# Mutating an antibody Fv against an anti-sigma factor antagonist

The target was an anti-sigma factor antagonist from Thermoleophilia, possibly a single domain of the protein. Its site was a mostly helical surface with hydrophobic, polar and charged residues.

Target sequence: MALNVSSERRGDVLVLALTGELDIYTVPSFRETVDRLAKDEPGIMLDLEAVSLIDSSGLGALVSLANQVGERDGQLGLLCPQQSLRRVFEITGLRRAFTFGTTFDELTAAMDRTREGTSNPA

Starting Fv: VH: EVKLVESGEGLVKPGGSLKLSCAASGFTFSSYDMSWVRQTPEKRLDWVAYIYDDGSETYYADTVKGRFTISRDNARNTLYLQMSSLKSEDTAMYYCTRFDTDRYLVGLDVWGTGTTVTVSS VL: DIVMTQSQKFMSTSVGDRVSVTCKASQNIAIFLAWYQQKSGQSPKVVIYSGSNRASGVPDRFTGSGSGTDFTLTISNVQSEDLAEYFCHQYNTLPRTFGGGTKLEIK

This is the structural model for those sequences.
Amino acid sequence: MALNVSSERRGDVLVLALTGELDIYTVPSFRETVDRLAKDEPGIMLDLEAVSLIDSSGLGALVSLANQVGERDGQLGLLCPQQSLRRVFEITGLRRAFTFGTTFDELTAAMDRTREGTSNPA
Amino acid sequence: EVKLVESGEGLVKPGGSLKLSCAASGFTFSSYDMSWVRQTPEKRLDWVAYIYDDGSETYYADTVKGRFTISRDNARNTLYLQMSSLKSEDTAMYYCTRFDTDRYLVGLDVWGTGTTVTVSS
Amino acid sequence: DIVMTQSQKFMSTSVGDRVSVTCKASQNIAIFLAWYQQKSGQSPKVVIYSGSNRASGVPDRFTGSGSGTDFTLTISNVQSEDLAEYFCHQYNTLPRTFGGGTKLEIK
């Protein structure tokens, strides 16, 4: 049931490291924590390495966050080294809705490409 | 103008085969996952198949698995559906659809004009 | 398979009225629901995605609401051009499934 969120600034990006489960029970606290920590941030990375489960409510929360960040011309990246977790996005058809990376450097490069491609990513 | 145009309509007997094509224009085809959706004479919409933007993964409805093959040619901006072992229940209008995965917008945002497949003895 | 139920097959209304089309999922699909409009002789067109987001070019009178299992498409100030069949569609889980449709008739 528990979800822990820690934060670290790395350059122009706020990294939010998640540990535990992102599901129907933890989404409310996730939204509140992100609103508090990252409300005005132009670049956010969610580090999902220590996430054991994302259900459909968790995916919905990530979509909502991506929309909020996009509305302020910001960027959201998902650091997702676990193949099993990436499959959750593939099954739901969301694999291309987000910017993914398996390492910090890979994700940073992917986020840079999206920003350079204008305010409307290709 | 973003556009999808299907072709390959036909009347076939049960057990027969037919290949549908969908020509895409007005967008970067290779950047989008694509899907086939069919509409039965009763107006029911059935998802048929899905393919990744690079063609690396495909998914099928259970009712067509093993009989239909979705494929794409990104150099020619064309989506295909190879149908075999056709049954009367495959009779439908077949739509080529673009699955929107950009900008957090998730859904079938562009539909083609449709092409009719009739399976009748 | 997730069954999408639209209990109202037909609805009749007048220009200027407010109408609500309902859709129920057999299990939780969070926000992964879209609404499609299909006018006679035309292909379906997305009007709402992710439960409540209007697609480009869709008038403000179209509003999507709900999450989880119960979803509603509301059309306020109905116009004659809103005559169509409306389908809900879930993309939370494979196979992706559609509701049976609701045909809106304008008097």
């Amino acid at each position: 049931m528990a979800l822990n969120v820690s934060s670290e600034r790395r350059g122009d990006v706020l990294v939010l490291a998640l540990t535990g489960e992102l599901d129907i029970y933890t989404v409310p606290s996730f939204r509140e924590t992100v609103d508090r920590l990252a409300k005005d941030e132009p670049g956010i990375m969610l580090d999902l390495e220590a996430v054991s489960l994302i259900d459909s409510s968790g995916l919905g929360a990530l979509v909502s966050l991506a929309n909020q960040v996009g509305e302020r011309d910001g960027q959201l990246g998902l650091l997702c080294p676990q193949q099993s977790l990436r499959r959750v996005f593939e099954i739901t058809g969301l694999r291309r809705a987000f910017t993914f990376g398996t390492t910090f450097d890979e994700l940073t490069a992917a986020m840079d490409r999206t920003r350079e491609g204008t305010s409307n990513p290709a | 103008e973003v556009k999808l145009v299907e072709s390959g309509e036909g009347l076939v007997k049960p057990g027969g085969s037919l290949k549908l094509s969908c020509a895409a224009s007005g967008f970067t085809f290779s950047s989008y996952d694509m899907s086939w959706v069919r509409q039965t004479p009763e107006k029911r919409l059935d998802w048929v198949a899905y393919i990744y933007d690079d063609g690396s993964e495909t998914y099928y409805a259970d009712t067509v698995k093993g009989r239909f093959t979705i494929s794409r040619d990104n150099a020619r901006n064309t989506l295909y559906l190879q149908m075999s072992s056709l049954k009367s229940e495959d009779t439908a209008m077949y739509y080529c659809t673009r699955f929107d995965t950009d900008r957090y917008l998730v859904g079938l945002d562009v539909w083609g004009t449709g092409t009719t497949v009739t399976v009748s003895s | 398979d997730i069954v999408m139920t639209q209990s109202q097959k037909f609805m009749s209304t007048s220009v200027g009225d407010r109408v609500s089309v309902t859709c129920k999922a057999s299990q939780n699909i969070a926000i992964f629901l879209a609404w499609y409009q299909q006018k006679s002789g035309q292909s379906p067109k997305v009007v709402i995605y992710s439960g409540s987001n209007r697609a480009s070019g869709v008038p403000d009178r179209f509003t999507g609401s709900g999450s989880g299992t119960d979803f509603t498409l509301t059309i306020s100030n109905v116009q004659s051009e809103d005559l169509a069949e409306y389908f809900c569609h879930q993309y939370n889980t494979l196979p992706r499934t559609f509701g049976g449709g609701t045909k809106l008739e304008i008097k």

All structures and outcomes were computational predictions, and none was tested by experiment. Residues were numbered sequentially along each chain, not by an antibody scheme. Each round mutated the incumbent, the best design up to that point.

## Round 1: light-chain Y91F

Light-chain Tyr91, in CDR-L3, had no assignable contacts because the starting Fv could not be placed reliably on the target. Following Y91F, predicted binding was enhanced, and the variant became the incumbent. Phe91 only grazed target Thr92, so direct contact did not explain the benefit of removing the hydroxyl.

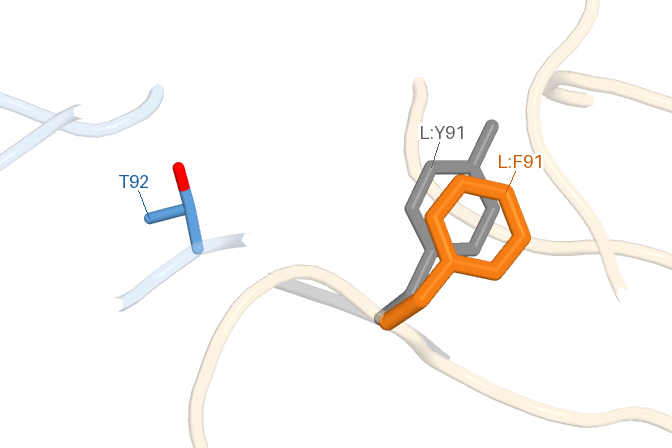
Light-chain Y91F beside target Thr92, with the old side chain gray, the new one orange and the target blue. Dashes in these pictures mark polar contacts in a single prediction; a bond that most other predictions lack is treated as absent in the text.

## Round 2: heavy-chain T101S+R103L+Y104K

In CDR-H3, Thr101 rested against target Arg96 and Ala97, Arg103 brushed target Asn67, and Tyr104 lay on target Ala66 and Asn67. This variant was expected to bind more strongly than the incumbent and replaced it.

The pose shifted. Heavy-chain Leu103 settled against target Val63, Ala66, Ala97 and Phe98, while heavy-chain Ser101 and Lys104 made little or no steady contact. Leucine plausibly suited this hydrophobic patch better than charged arginine, although its effect was not isolated.

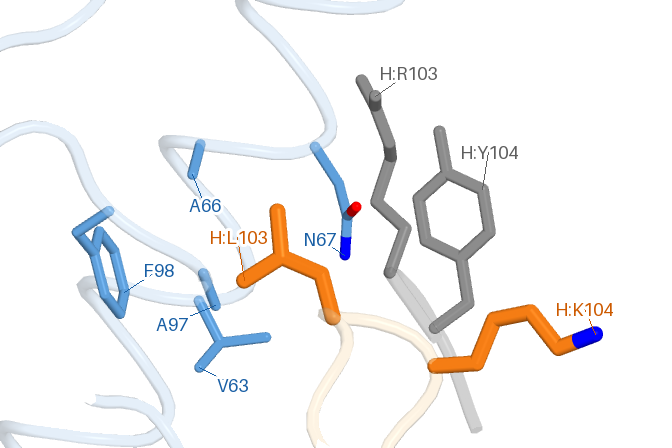
Heavy-chain R103L+Y104K near target Val63, Ala66, Asn67, Ala97 and Phe98, with the old binder laid onto the new pose.

## Round 3: heavy-chain Y52N

Tyr52, in CDR-H2, leaned on target Arg95. Y52N was predicted to render the Fv far less potent at binding and was discarded. No reliable pose remained, suggesting that this incumbent depended on the aromatic ring lying against the arginine.

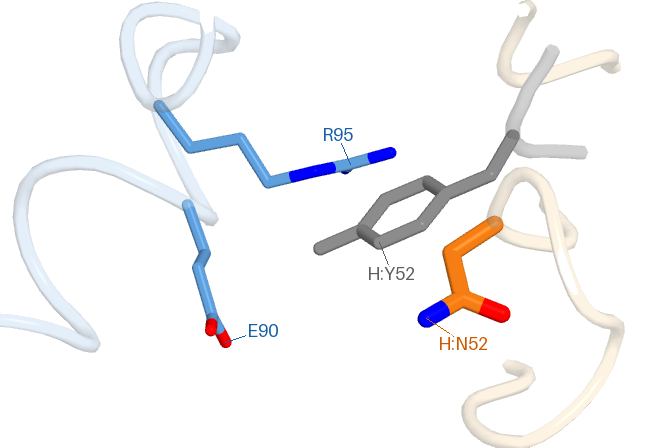
Heavy-chain Y52N near target Glu90 and Arg95.

## Round 4: light-chain A30T+N92H+L94V

Light-chain Ala30 contacted target Ser56, light-chain Asn92 skimmed target Ser56, Ile91 and Thr92, and light-chain Leu94 lay against target Ile91. The mutations loosened the modelled grip, and the incumbent stood.

Light-chain Thr30 hydrogen-bonded to target Ser56 and Ser57, and His92 met the same Ser56, but the shorter Val94 scarcely reached target Ile91. Lost hydrophobic packing may have outweighed the new bonds.

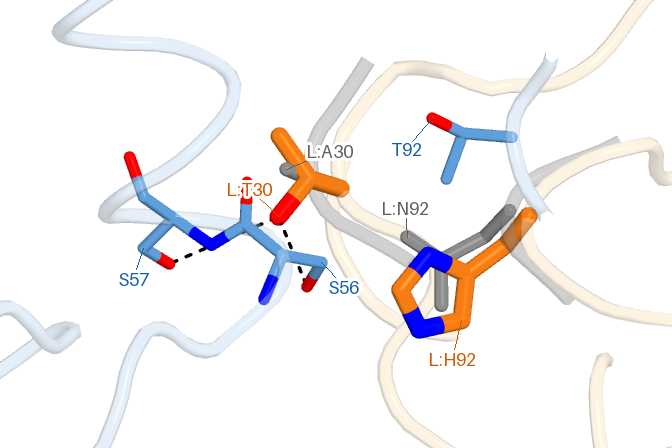
Light-chain A30T+N92H near target Ser56, Ser57 and Thr92.

## Round 5: heavy-chain D33Y+Y52N+D100L, light-chain N92S

Heavy-chain Asp33, in CDR-H1, formed a salt bridge with target Arg95, which heavy-chain Tyr52 also touched. Heavy-chain Asp100 had no stable partner, and light-chain Asn92 made only glancing contacts. The variant's computed affinity came out ahead, and all four mutations were kept.

Heavy-chain Tyr33 hydrogen-bonded to target Glu90 and Arg95 and lay against Gly93 and Arg96. Heavy-chain Asn52 grazed target Glu90, heavy-chain Leu100 remained unengaged, and light-chain Ser92 bonded to target Ser56. The new ring may have taken over from heavy-chain Tyr52, which would explain why Y52N was now tolerated.

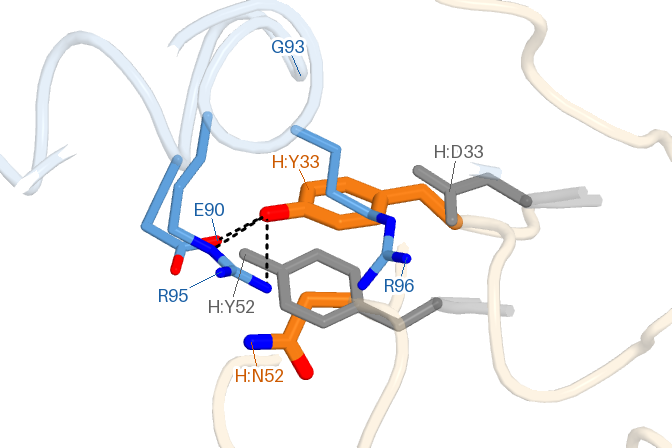
Heavy-chain D33Y+Y52N near target Glu90, Gly93, Arg95 and Arg96.

## Round 6: heavy-chain S31K+Y33S+L103M, light-chain F91E

The backbone of heavy-chain Ser31 bonded to target Arg96. Heavy-chain Tyr33 and Leu103 held the charged and hydrophobic patches, respectively, and light-chain Phe91 brushed target Thr92. Following these mutations, predicted binding was reduced, and none was kept.

Heavy-chain Met103 preserved the packing and added a backbone bond to target Asn67. However, heavy-chain Lys31 lost steady contact and Ser33 only skimmed target Glu90, probably weakening the hold on the charged patch.

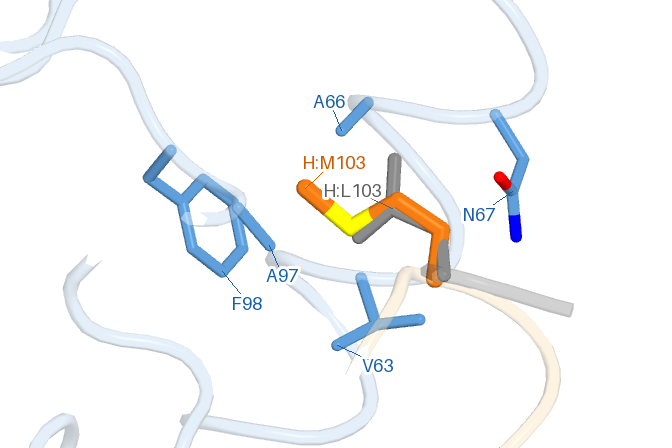
Heavy-chain L103M near target Val63, Ala66, Asn67, Ala97 and Phe98.

## Round 7: heavy-chain V106L, light-chain A30S

Heavy-chain Val106, in CDR-H3, touched target Leu94, and light-chain Ala30, in CDR-L1, touched target Ser56. Binding was expected to be stronger than the incumbent's, and both mutations were carried forward.

Both contacts persisted, and light-chain Ser30 added a hydrogen bond to the backbone of target Ser56. That bond, a fuller hydrophobic fit by leucine, or both could have helped.

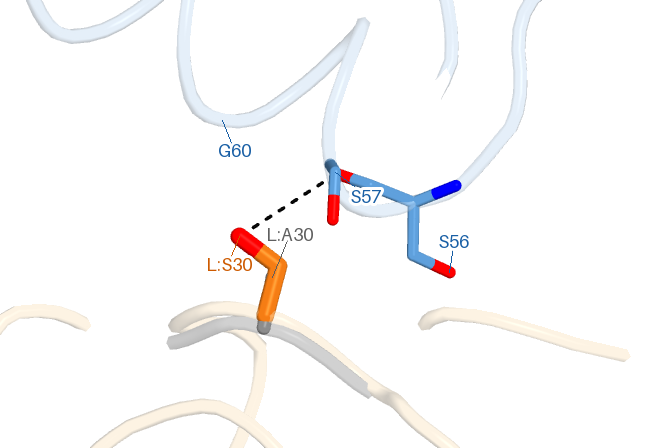
Light-chain A30S near target Ser56, Ser57 and Gly60.

## Round 8: heavy-chain S31N+Y50V+Y59L+L103F

In CDR-H2, Tyr50 and Tyr59 lay against target Ile91, and Tyr50 also bonded to the backbone of target Glu90. Heavy-chain Ser31 engaged target Arg96, and heavy-chain Leu103 covered the hydrophobic patch. The mutations were predicted to make the Fv a far less potent binder and were dropped.

Heavy-chain Asn31, Leu59 and Phe103 all maintained contact, but Val50 did not. Losing that tyrosine's reach and hydroxyl was one likely cost.

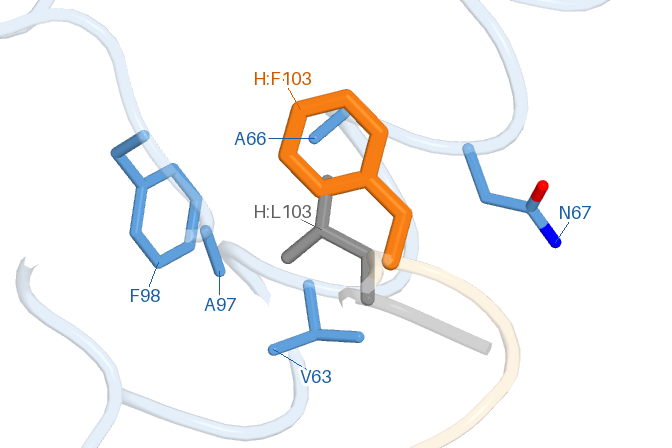
Heavy-chain L103F near target Val63, Ala66, Ala97 and Phe98.

## Round 9: heavy-chain L103G, light-chain S30L+F91V

Heavy-chain Leu103 contacted target Val63, Ala97 and Phe98. Light-chain Ser30 bonded to target Ser56, and light-chain Phe91 skimmed target Ile91 and Thr92. With all three altered, the modelled grip was greatly loosened, and the incumbent stayed.

The variant could not be placed with confidence. Glycine removed a hydrophobic side chain and leucine displaced a bonding hydroxyl, but any of the three mutations could have contributed.

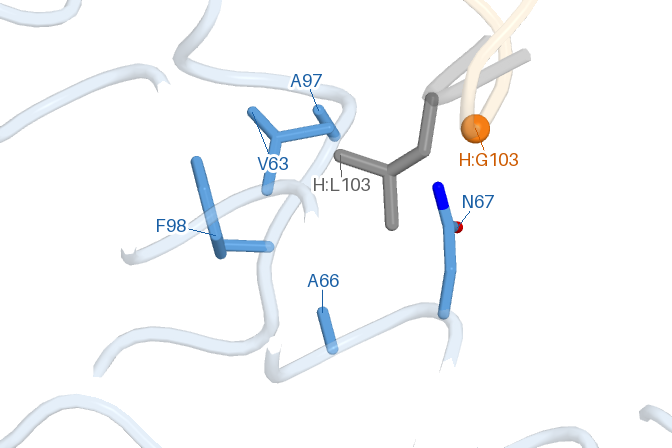
Heavy-chain L103G with target Val63, Ala66, Ala97 and Phe98.

## Round 10: heavy-chain S30T+S31L+F99Y, light-chain F32L

Heavy-chain Ser30 had no stable partner, while heavy-chain Ser31 and Phe99 engaged target Arg96 and Gly93, respectively. Light-chain Phe32 spanned target Leu59, Gly60, Val63 and Leu94. Computed affinity came out far behind, and the variant was rejected.

Heavy-chain Tyr99 gained a bond to the backbone of target Thr92, and heavy-chain Thr30 stayed unengaged. Heavy-chain Leu31 and light-chain Leu32 made only faint contacts. The loss of broad aromatic packing and of the bond to target Arg96 probably outweighed the gains.

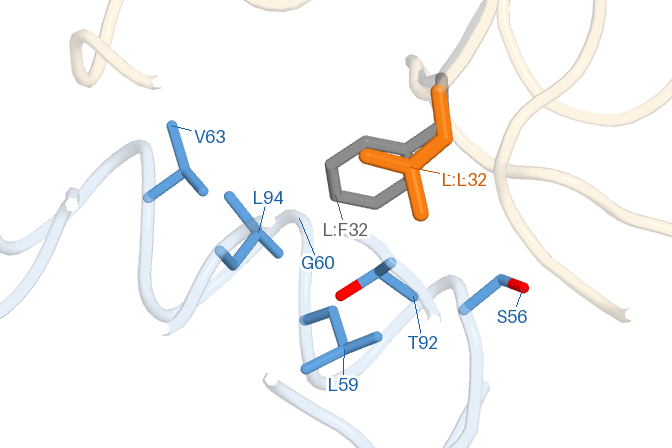
Light-chain F32L near target Ser56, Leu59, Gly60, Val63 and Leu94.

## Round 11: heavy-chain S31Y+Y33E, light-chain S92R

All three original residues made hydrogen bonds: heavy-chain Ser31 to target Arg96, heavy-chain Tyr33 to target Glu90 and Arg95, and light-chain Ser92 to target Ser56. Following their replacement, predicted binding was reduced, and the incumbent was retained.

Heavy-chain Tyr31 and light-chain Arg92 kept their bonds and added packing, but heavy-chain Glu33 merely brushed target Glu90 and Gly93. As with aspartate and serine here, the missing ring was a likely handicap.

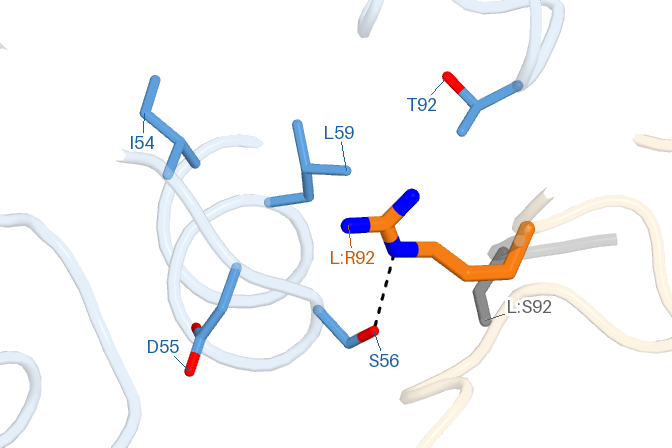
Light-chain S92R near target Asp55, Ser56, Leu59 and Thr92.

## Round 12: heavy-chain N52K+D53Q+Y59D

In CDR-H2, Asn52 grazed target Glu90, Asp53 formed salt bridges with target Arg95 and Arg96, and Tyr59 touched target Ile91. The variant was expected to bind far more weakly than the incumbent and was set aside.

No dependable pose emerged. Removing an acid and adding a lysine near two arginines may have spoiled the charge match, while aspartate was probably a poor partner for target Ile91.

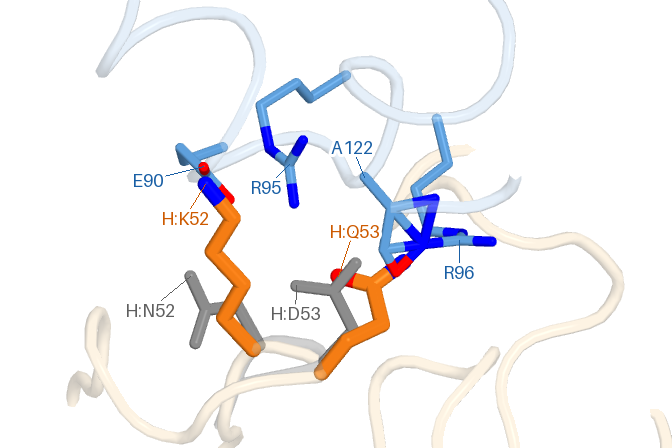
Heavy-chain N52K+D53Q near target Glu90, Arg95 and Arg96, with the variant laid onto the earlier pose.

## Round 13: heavy-chain S31D, light-chain T93S+R96H

Heavy-chain Ser31 held target Arg96 through its own backbone. Light-chain Thr93 skimmed target Ser56, and light-chain Arg96 bonded to the backbone of target Ile91. The mutations were predicted to render the Fv more potent at binding and were adopted.

Heavy-chain Asp31 kept the backbone bond and added packing and a salt bridge with target Arg96. Light-chain His96 preserved the bond to target Ile91, which light-chain Ser93 now brushed. The new charge pair was a plausible, though not isolated, cause.

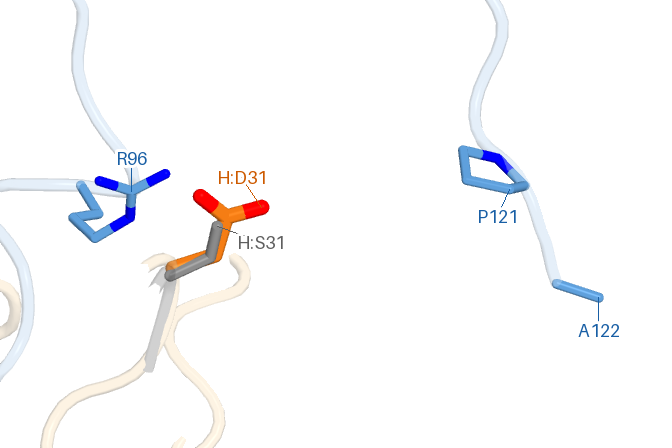
Heavy-chain S31D near target Arg96, Pro121 and Ala122.

## Round 14: heavy-chain Y59R+L103Q

Heavy-chain Tyr59 rested on target Ile91, and heavy-chain Leu103 on target Val63, Ala66, Ala97 and Phe98. Altering both loosened the modelled grip sharply, and neither mutation was kept.

The pose moved, leaving heavy-chain Arg59 and Gln103 with only marginal contacts. These polar side chains were probably ill suited to the two nonpolar surfaces.

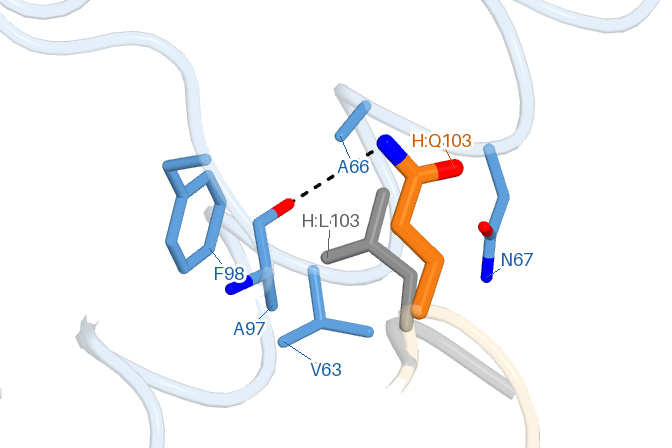
Heavy-chain L103Q near target Val63, Ala66, Asn67, Ala97 and Phe98.

## Round 15: heavy-chain Y50R+L106I, light-chain S30K+F91I

Heavy-chain Tyr50 bonded to the target backbone at Glu90 and Gly93 and lay against Ile91, while heavy-chain Leu106 touched target Leu94. Light-chain Ser30 bonded to target Ser56, and light-chain Phe91 grazed target Ile91 and Thr92. Computed affinity came out far behind, and the incumbent remained.

Without a reliable pose, the cause was unclear. Arginine near the target's own arginines, or a long lysine in place of a small serine, might have disrupted the fit.

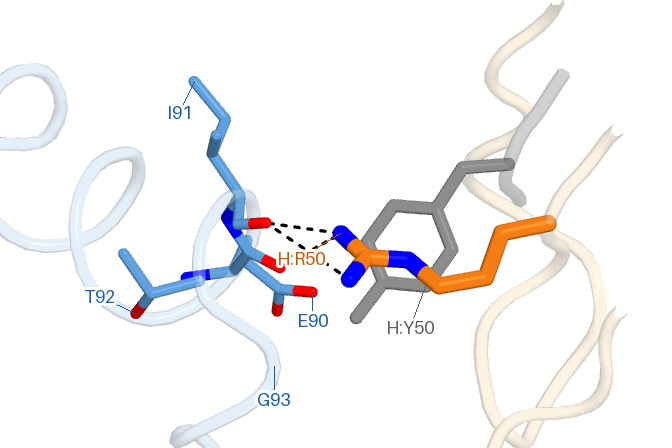
Heavy-chain Y50R with target Glu90, Ile91, Thr92 and Gly93.

## The resulting design

The best design arose in round 13 and was predicted to bind far better than the starting Fv, with a confidently modelled interface. It carried heavy-chain S31D+D33Y+Y52N+D100L+T101S+R103L+Y104K+V106L and light-chain A30S+Y91F+N92S+T93S+R96H.

Final Fv: VH: EVKLVESGEGLVKPGGSLKLSCAASGFTFSDYYMSWVRQTPEKRLDWVAYINDDGSETYYADTVKGRFTISRDNARNTLYLQMSSLKSEDTAMYYCTRFLSDLKLLGLDVWGTGTTVTVSS VL: DIVMTQSQKFMSTSVGDRVSVTCKASQNISIFLAWYQQKSGQSPKVVIYSGSNRASGVPDRFTGSGSGTDFTLTISNVQSEDLAEYFCHQFSSLPHTFGGGTKLEIK

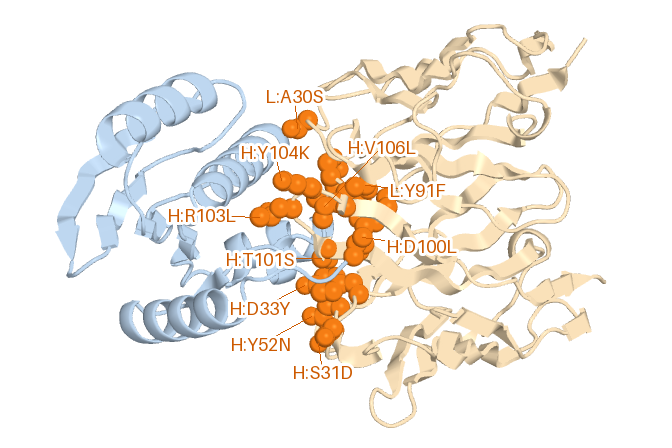
The final complex, with the target pale blue, the binder pale orange and side chains that differ from the start as orange spheres.

## What the predictions favored

Because most mutations came in groups, these preferences were largely inferred. At target Glu90, Arg95 and Arg96, the predictions favored acids together with an aromatic ring: heavy-chain Asp31 and Asp53 for salt bridges, and heavy-chain Tyr33 for packing and hydrogen bonds.

Nonpolar surfaces favored leucines and aromatics. Heavy-chain Leu103 covered target Val63, Ala66, Ala97 and Phe98, heavy-chain Tyr50 and Tyr59 met target Ile91, and heavy-chain Leu106 and light-chain Phe32 shared target Leu94. Small hydroxyl side chains, light-chain Ser30 and heavy-chain Ser101, suited the target backbone at Ser56 and Gly93. Light-chain position 91 favored phenylalanine despite scant contact.

The predictions disfavored variants that shrank the contacting aromatics without supplying a nearby ring, set polar groups against hydrophobic patches, or added positive charge to CDR-H2. New hydrogen bonds elsewhere did not rescue designs that gave up this aromatic packing.